Student: This bacterial sulfurtransferase offers a mostly helical surface where nonpolar patches lie among glutamates and arginines. How does a nanobody cover the greasy parts while satisfying the charges beside them?

The target: MAASARTLSPHPALDQLARDEEGFLLDARDWSSELIEPLAVEAGLELTAERREVIAFIRGYYEERACVPEARTLLRHLAAVWGPERASRRALYRLFPRGYGQQACKIAGMTKPRKLMLDV

The starting nanobody: QVQLQESGGGLVQAGGSLRLSCAASGYISSIISMGWYRQAPGKEREFVAAIFRGGITDYADSVKGRFTISRDNAKNTVYLQMNSLKPEDTAVYYCAAFSFEGYDFTRYWGQGTQVTVSS

Predicted starting complex, target first:
């Protein structure tokens, strides 16, 4: 672990990772699922069932397609699981106030998406 | 842990059809998606189709319109209906499952089933 006087992370595993200034991993191979909880804590987010569902879908989609799902794909999934009234862009912002690209994709272990034109 | 059992491969003439099956057992409540990959001799394993827990499906461009993935929730089984088969579809087809339990993401693979499409 690289020691740093400016490191204030509540979880030492995060201090060892090469990340950009926004906190995205520079190398997706550095991610493991045990980073989900400390990344959520860093984002100030409780891992509720709804947030876990979004994170799991994003990670599963990435594992199958090697890309970040577009917002409309994510919303179609959530509509199937929660019902259409609970699957809106507003609901996504309630779960991830700074947007699912900045928060959910980061927690799910994405590098910064090259196409950051997410529909959320 | 998840176990995957594939079936349905075989030899078929071009233009024909086959239906592959993949039954999942074990800790299946943690499965986020199931799908199919294929690997032809001398090539890398490539994505074919996936179906996610919420029912959303996705396909490789090369099989769209010809292949259909579906799920029987009662049997925890996914199917790949392959129509209008071409010699280029010849490959070993692997069932895959991606699961999330606790904070662990795990991918499981089936043993593979051979599909051979003769011209």

Tutor: It starts with hydrophobic side chains from its CDR2 and CDR3 loops lying along the helices, flanked by polar contacts. All structures here, and all gains or losses in binding, are computed rather than measured. Numbering is sequential along each chain, with no antibody scheme.

Student: The binder's Tyr103, in CDR3, touches target Ile36, Glu37 and Leu47, and its backbone hydrogen-bonds to target Ser33. What is expected of Y103L?

Tutor: Much improved predicted binding, so this mutant becomes the working design. Leucine rests against target Glu37, Leu47 and Arg52, where a compact aliphatic group probably fits better than a ring.

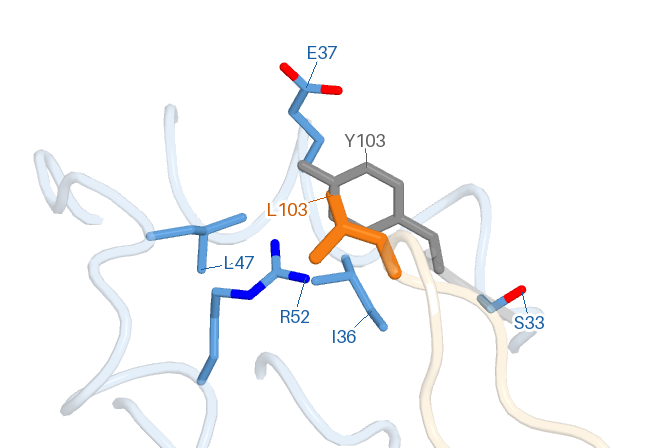
Y103L, with the old side chain gray, the new one orange, and target Ser33, Ile36, Glu37, Leu47 and Arg52 blue. Here and below, any dashes link polar atoms that lie close in one sampled model; only those that persist from model to model count as bonds in the text.

Student: Binder Ile28, in CDR1, has no steady target contact. Would ordering I28T give me a better binder?

Tutor: No, an equivalent one is predicted. Threonine makes no lasting contact either, and Ile28 stays.

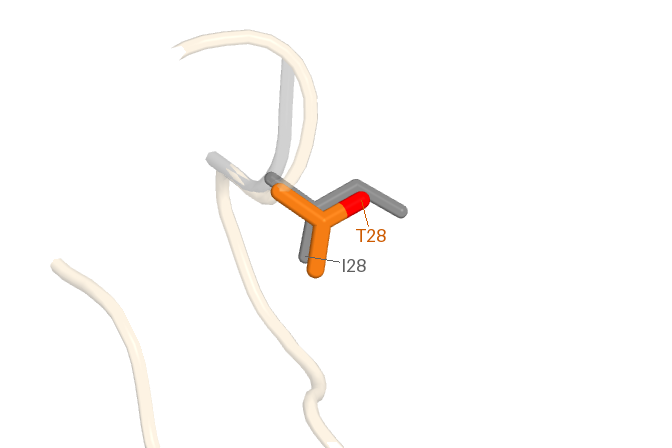
I28T, with no target residue near enough to draw.

Student: Binder Phe100, in CDR3, lies against target Ile36 and Ala56. What happens with F100Y?

Tutor: Modelled binding gets much weaker. Tyrosine keeps both contacts, so the cost may come from placing a hydroxyl in nonpolar surroundings.

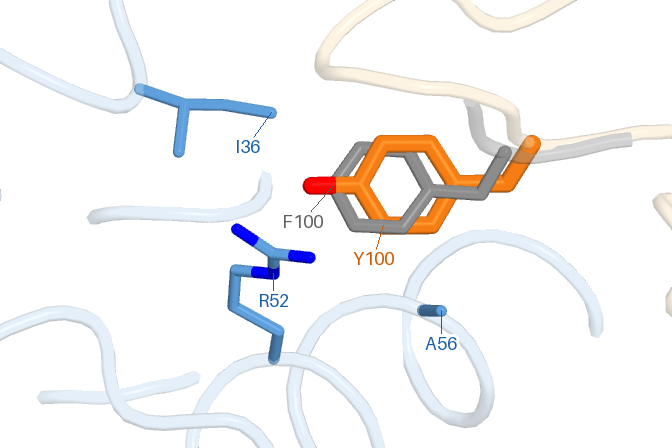
F100Y beside target Ile36, Arg52 and Ala56.

Student: In CDR3, Ser99 has no steady partner, while Leu103 meets target Glu37, Leu47 and Arg52. What is the outlook for S99V with L103G?

Tutor: Binding is expected to be severely impaired, and no reliable pose emerges. Glycine removes leucine's packing and may loosen the loop, though this pair alone cannot assign blame.

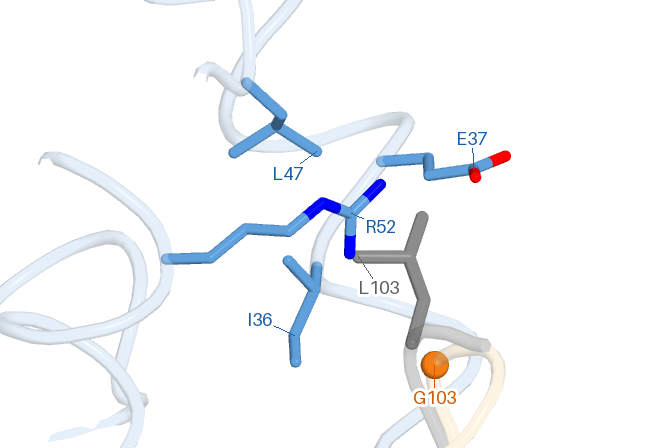
L103G beside target Ile36, Glu37, Leu47 and Arg52.

Student: Binder Phe98, in CDR3, covers target Arg59, Gly60 and Glu63. Would F98Y be a better binder?

Tutor: No, a far worse one is predicted. Tyrosine loses Arg59, and binder Arg107 loses its salt bridge to target Glu63. Perhaps the added hydroxyl is hard to accommodate against the helix.

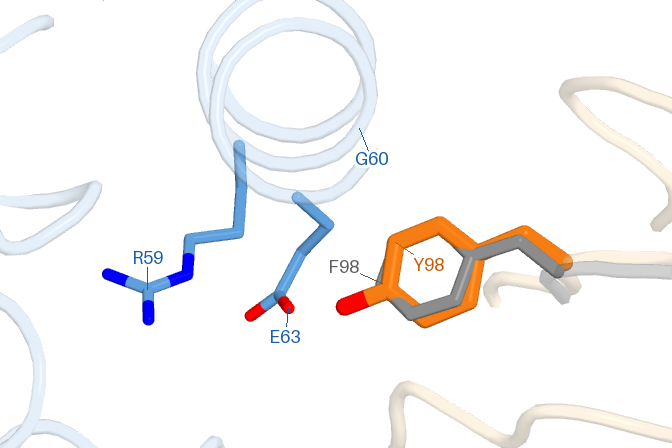
F98Y beside target Arg59, Gly60 and Glu63.

Student: Binder Phe52, in CDR2, sits on target Phe57, Gly60 and Tyr61. What if we go with F52L?

Tutor: Predicted binding weakens. Leucine keeps both aromatic neighbours but misses Gly60, and binder Tyr37 loses its hydrogen bond to target Glu64. Glycine leaves the helix backbone exposed, and a flat ring probably covers it better.

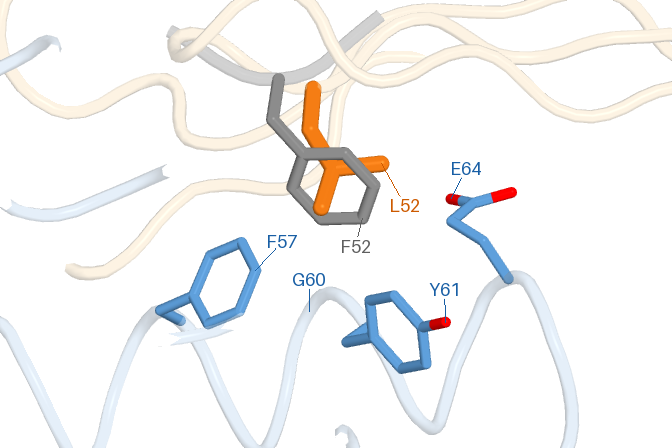
F52L beside target Phe57, Gly60, Tyr61 and Glu64.

Student: Back to binder Phe100, on target Ile36 and Ala56. How should F100M compare with the working design?

Tutor: Predicted binding is comparable, so Phe100 stays. Methionine keeps Ala56 while binder Leu103 picks up Ile36, suggesting that position 100 needs nonpolar bulk more than aromaticity.

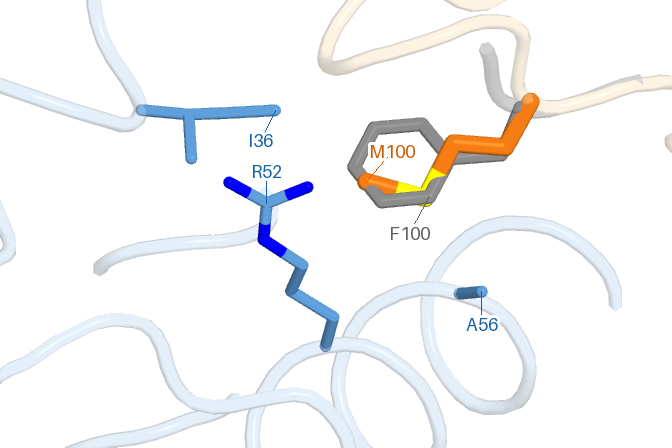
F100M beside target Ile36, Arg52 and Ala56.

Student: Binder Ile32, in CDR1, touches target Ala56, and binder Leu103 touches target Glu37, Leu47 and Arg52. Would I32M with L103Y bind better?

Tutor: No, far worse, by prediction. Methionine adds target Phe57, which binder Ile56 loses. Tyrosine hydrogen-bonds to target Arg52 and, through its backbone, target Ser33, but leaves Glu37. Undoing the earlier leucine gain probably contributes, though methionine's share is unknown.

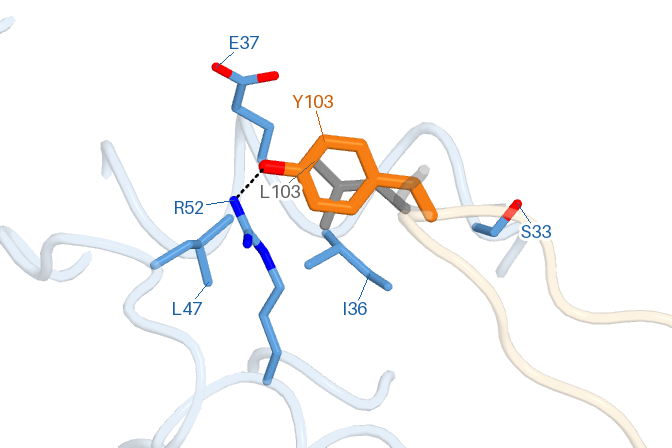
L103Y beside target Ser33, Ile36, Glu37, Leu47 and Arg52.

Student: In CDR2, Phe52 covers target Phe57, Gly60 and Tyr61, and Gly54 grazes target His77, Ala80 and Val81. What happens with F52P plus G54R?

Tutor: Computed binding falls sharply, with no dependable pose. Losing the ring, constraining the backbone or adding a bulky charge could each be responsible.

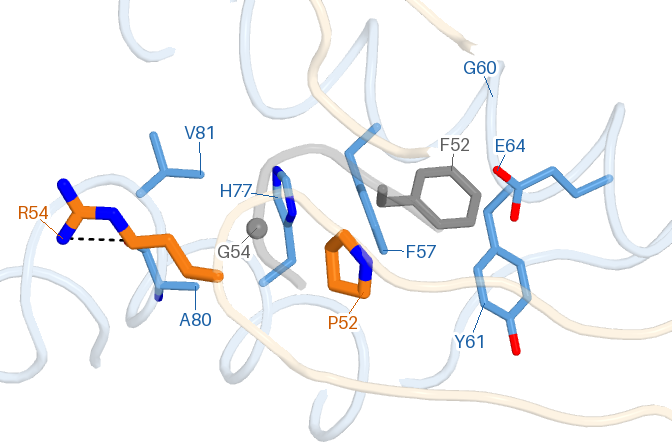
F52P and G54R beside target Phe57, Gly60, Tyr61, His77, Ala80 and Val81.

Student: Binder Ile56, in CDR2, nestles among target Phe57, Thr73, Arg76 and His77. What is expected of I56D?

Tutor: Greatly impaired binding is predicted, and the nanobody's placement becomes uncertain. Despite the nearby arginine, this patch seems to need hydrophobic packing, which a carboxylate cannot supply.

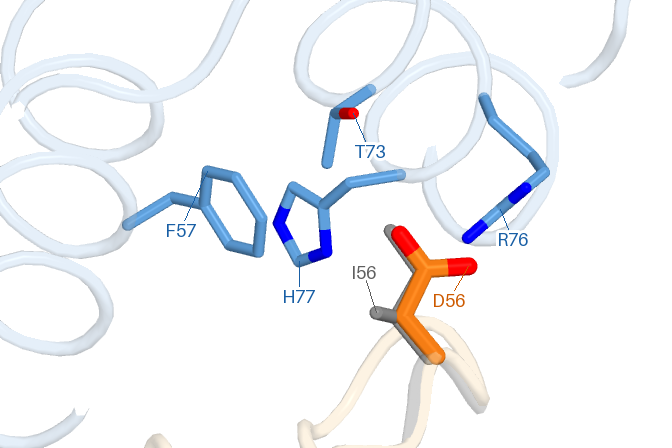
I56D laid onto the earlier design's pose, beside target Phe57, Thr73, Arg76 and His77.

Student: Binder Gly54 only brushes target His77, Ala80 and Val81. Would G54R alone give me a better binder?

Tutor: No, a much worse one is expected, again without a trustworthy pose. The swap is damaging even with binder Phe52 intact, perhaps because the loop needs glycine's small size or backbone freedom.

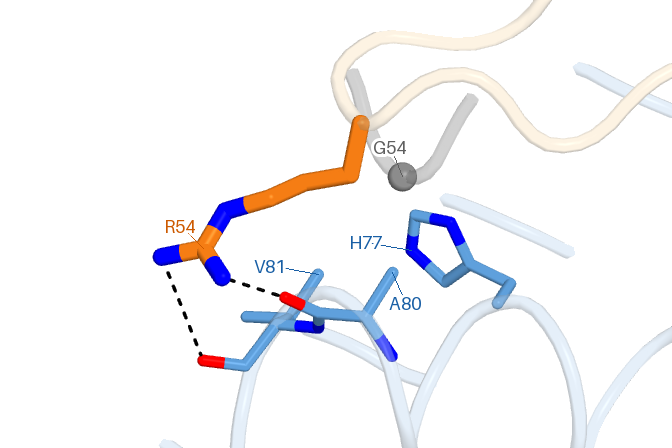
G54R beside target His77, Ala80 and Val81.

Student: What does F98L do, where the binder's ring covers target Arg59, Gly60 and Glu63?

Tutor: Modelled binding is roughly unchanged, and Phe98 stays. Like tyrosine, leucine loses Arg59 and the salt bridge from binder Arg107 to Glu63, so those losses alone cannot explain the tyrosine result. That points further toward the hydroxyl.

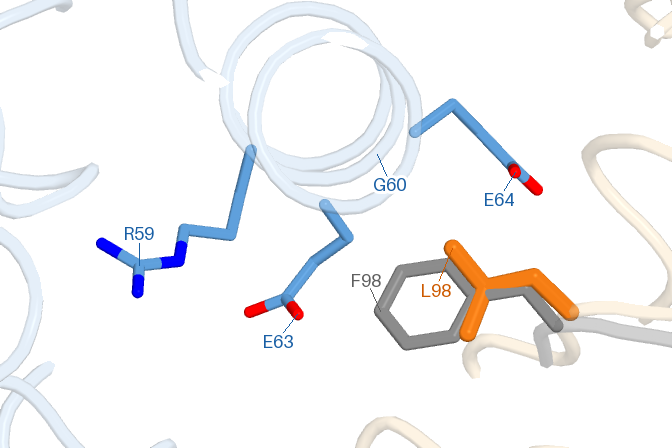
F98L beside target Arg59, Gly60, Glu63 and Glu64.

Student: Binder Phe98 still holds that patch, and Leu103 its contacts with target Glu37, Leu47 and Arg52. What is the forecast for F98Y with L103Y?

Tutor: Strongly impaired predicted binding, with no credible pose. Tyrosine was unfavourable at each position separately, and neither appears to rescue the other.

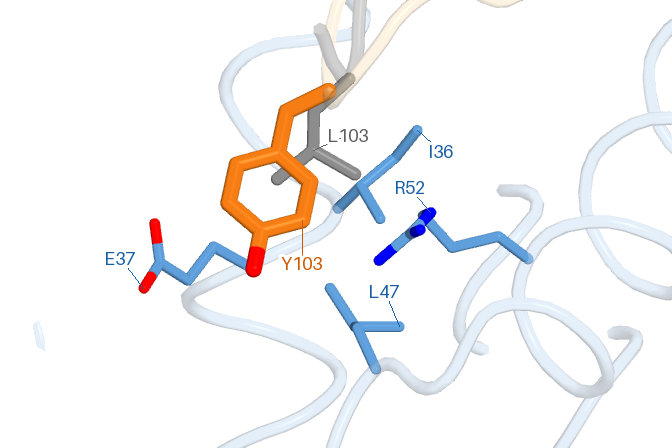
L103Y beside target Ile36, Glu37, Leu47 and Arg52.

Student: Binder Ser99 lacks a stable contact. Would ordering S99V alone gain me anything?

Tutor: No, the prediction is an equivalent binder, so serine stays. Valine finds no steady partner either. This implicates L103G in their earlier joint loss.

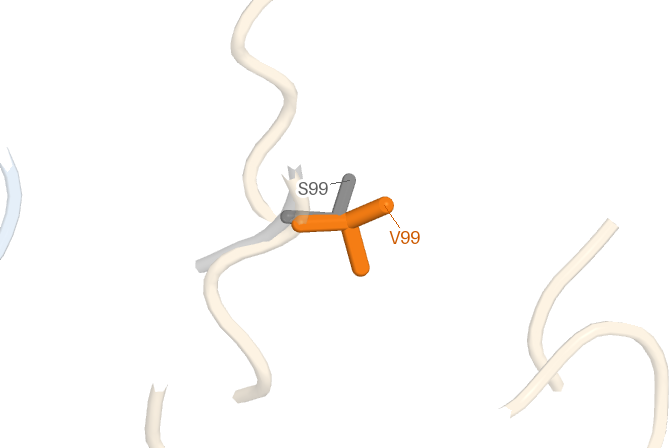
S99V, with no target residue close enough to show.

Student: In CDR3, Asp104 hydrogen-bonds to target Ser33, and Phe105 contacts target Trp31, Ile36, Ala56 and Arg59. What happens with D104R plus F105T?

Tutor: Predicted binding improves, and both swaps join Leu103 in the working design. Arginine only skims target Ser33, while threonine rests on target Trp31 and Ser33. Elsewhere, the binder's own Ser33 regains a hydrogen bond to target Glu64, and framework Phe47 meets target Arg65 again. Replacing a negative charge with a positive one may suit the nearby glutamates, or the smaller threonine may let the binder settle. Neither swap can be credited alone.

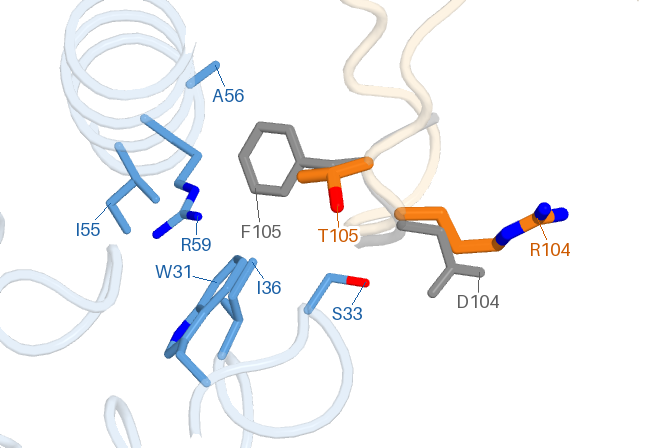
D104R and F105T beside target Trp31, Ser33, Ile36, Ile55, Ala56 and Arg59.

Student: In this working design, Phe98 still touches target Arg59, Gly60 and Glu63. How should F98L fare now?

Tutor: Binding is expected to be impaired. Leucine again loses Arg59, and binder Leu103 loses target Ser33 and Leu47, although binder Arg104 gains a salt bridge to target Glu34. With binder Phe105 gone, the ring at 98 may matter more for covering Arg59. A swap that is neutral in one design can be costly in another.

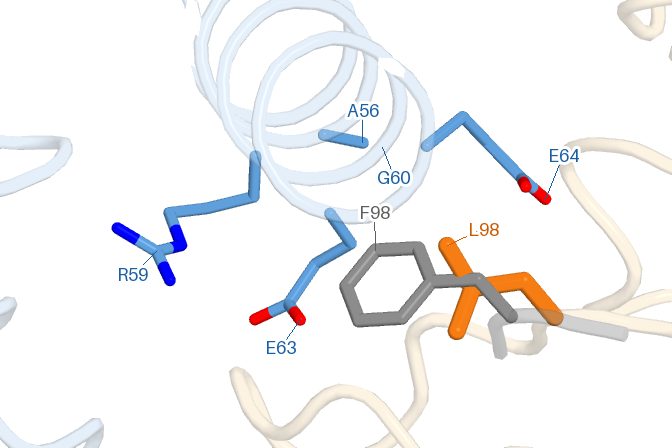
F98L beside target Ala56, Arg59, Gly60, Glu63 and Glu64.

Student: Binder Ile56 still contacts target Phe57, Thr73, Arg76 and His77. Would I56G bind better?

Tutor: No, far worse binding is predicted, with no settled pose. Since both glycine and aspartate fare badly, isoleucine's packing itself probably matters.

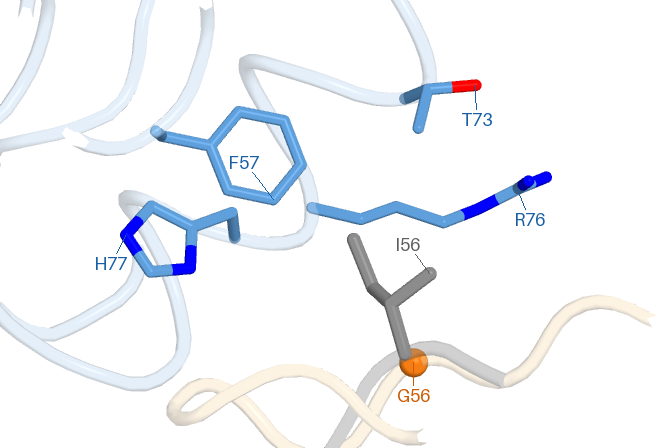
I56G laid onto the earlier design's pose, beside target Phe57, Thr73, Arg76 and His77.

Student: Binder Leu103 now touches target Ile36, Glu37, Leu47 and Arg52, with a backbone hydrogen bond to target Ser33. What happens with L103F?

Tutor: Computed binding gets weaker. Phenylalanine keeps the same partners, so the contacts don't explain it. Together with the tyrosine result, it suggests that leucine's branched shape fits better than a ring.

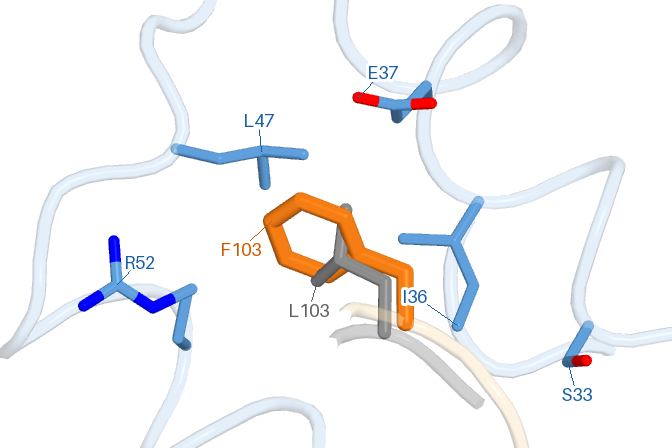
L103F beside target Ser33, Ile36, Glu37, Leu47 and Arg52.

Student: Which design comes out best overall?

Tutor: The one carrying Y103L, D104R and F105T. It is predicted to bind far better than the start, with a confidently modelled interface.

Its sequence: QVQLQESGGGLVQAGGSLRLSCAASGYISSIISMGWYRQAPGKEREFVAAIFRGGITDYADSVKGRFTISRDNAKNTVYLQMNSLKPEDTAVYYCAAFSFEGLRTTRYWGQGTQVTVSS

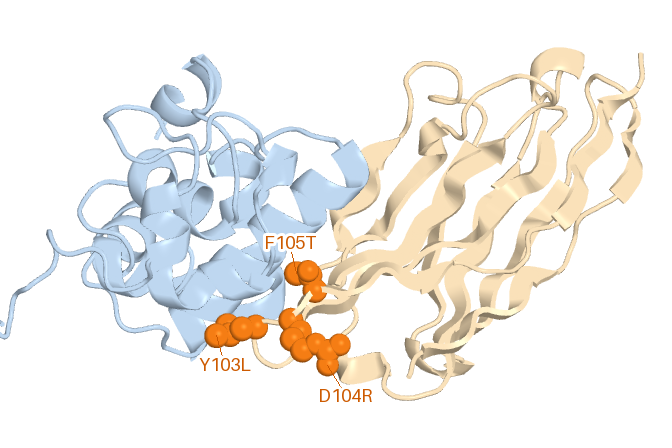
The final complex, with the target pale blue, the binder pale orange and the changed side chains as orange spheres.

Student: So what does this target want from a binder?

Tutor: The predictions favour nonpolar cover for the target helix bearing Ala56, Phe57 and Gly60. On the binder, that means phenylalanine at 52 and 98, isoleucine at 56, and phenylalanine or methionine at 100. They also favour leucine at 103, near target Leu47, and binder Arg104 with Thr105 as a pair.

Around that core, binder Ser33, Tyr37 and Arg107 engage target Glu64, while binder Arg53 and Asp58 pair with target Glu53 and Arg65, respectively. No mutant tests those binder positions.

The predictions argue against tyrosine at binder positions 98 and 100, aromatic rings at 103, arginine at 54, and stripping the hydrophobic side chain from 56 or, probably, 103.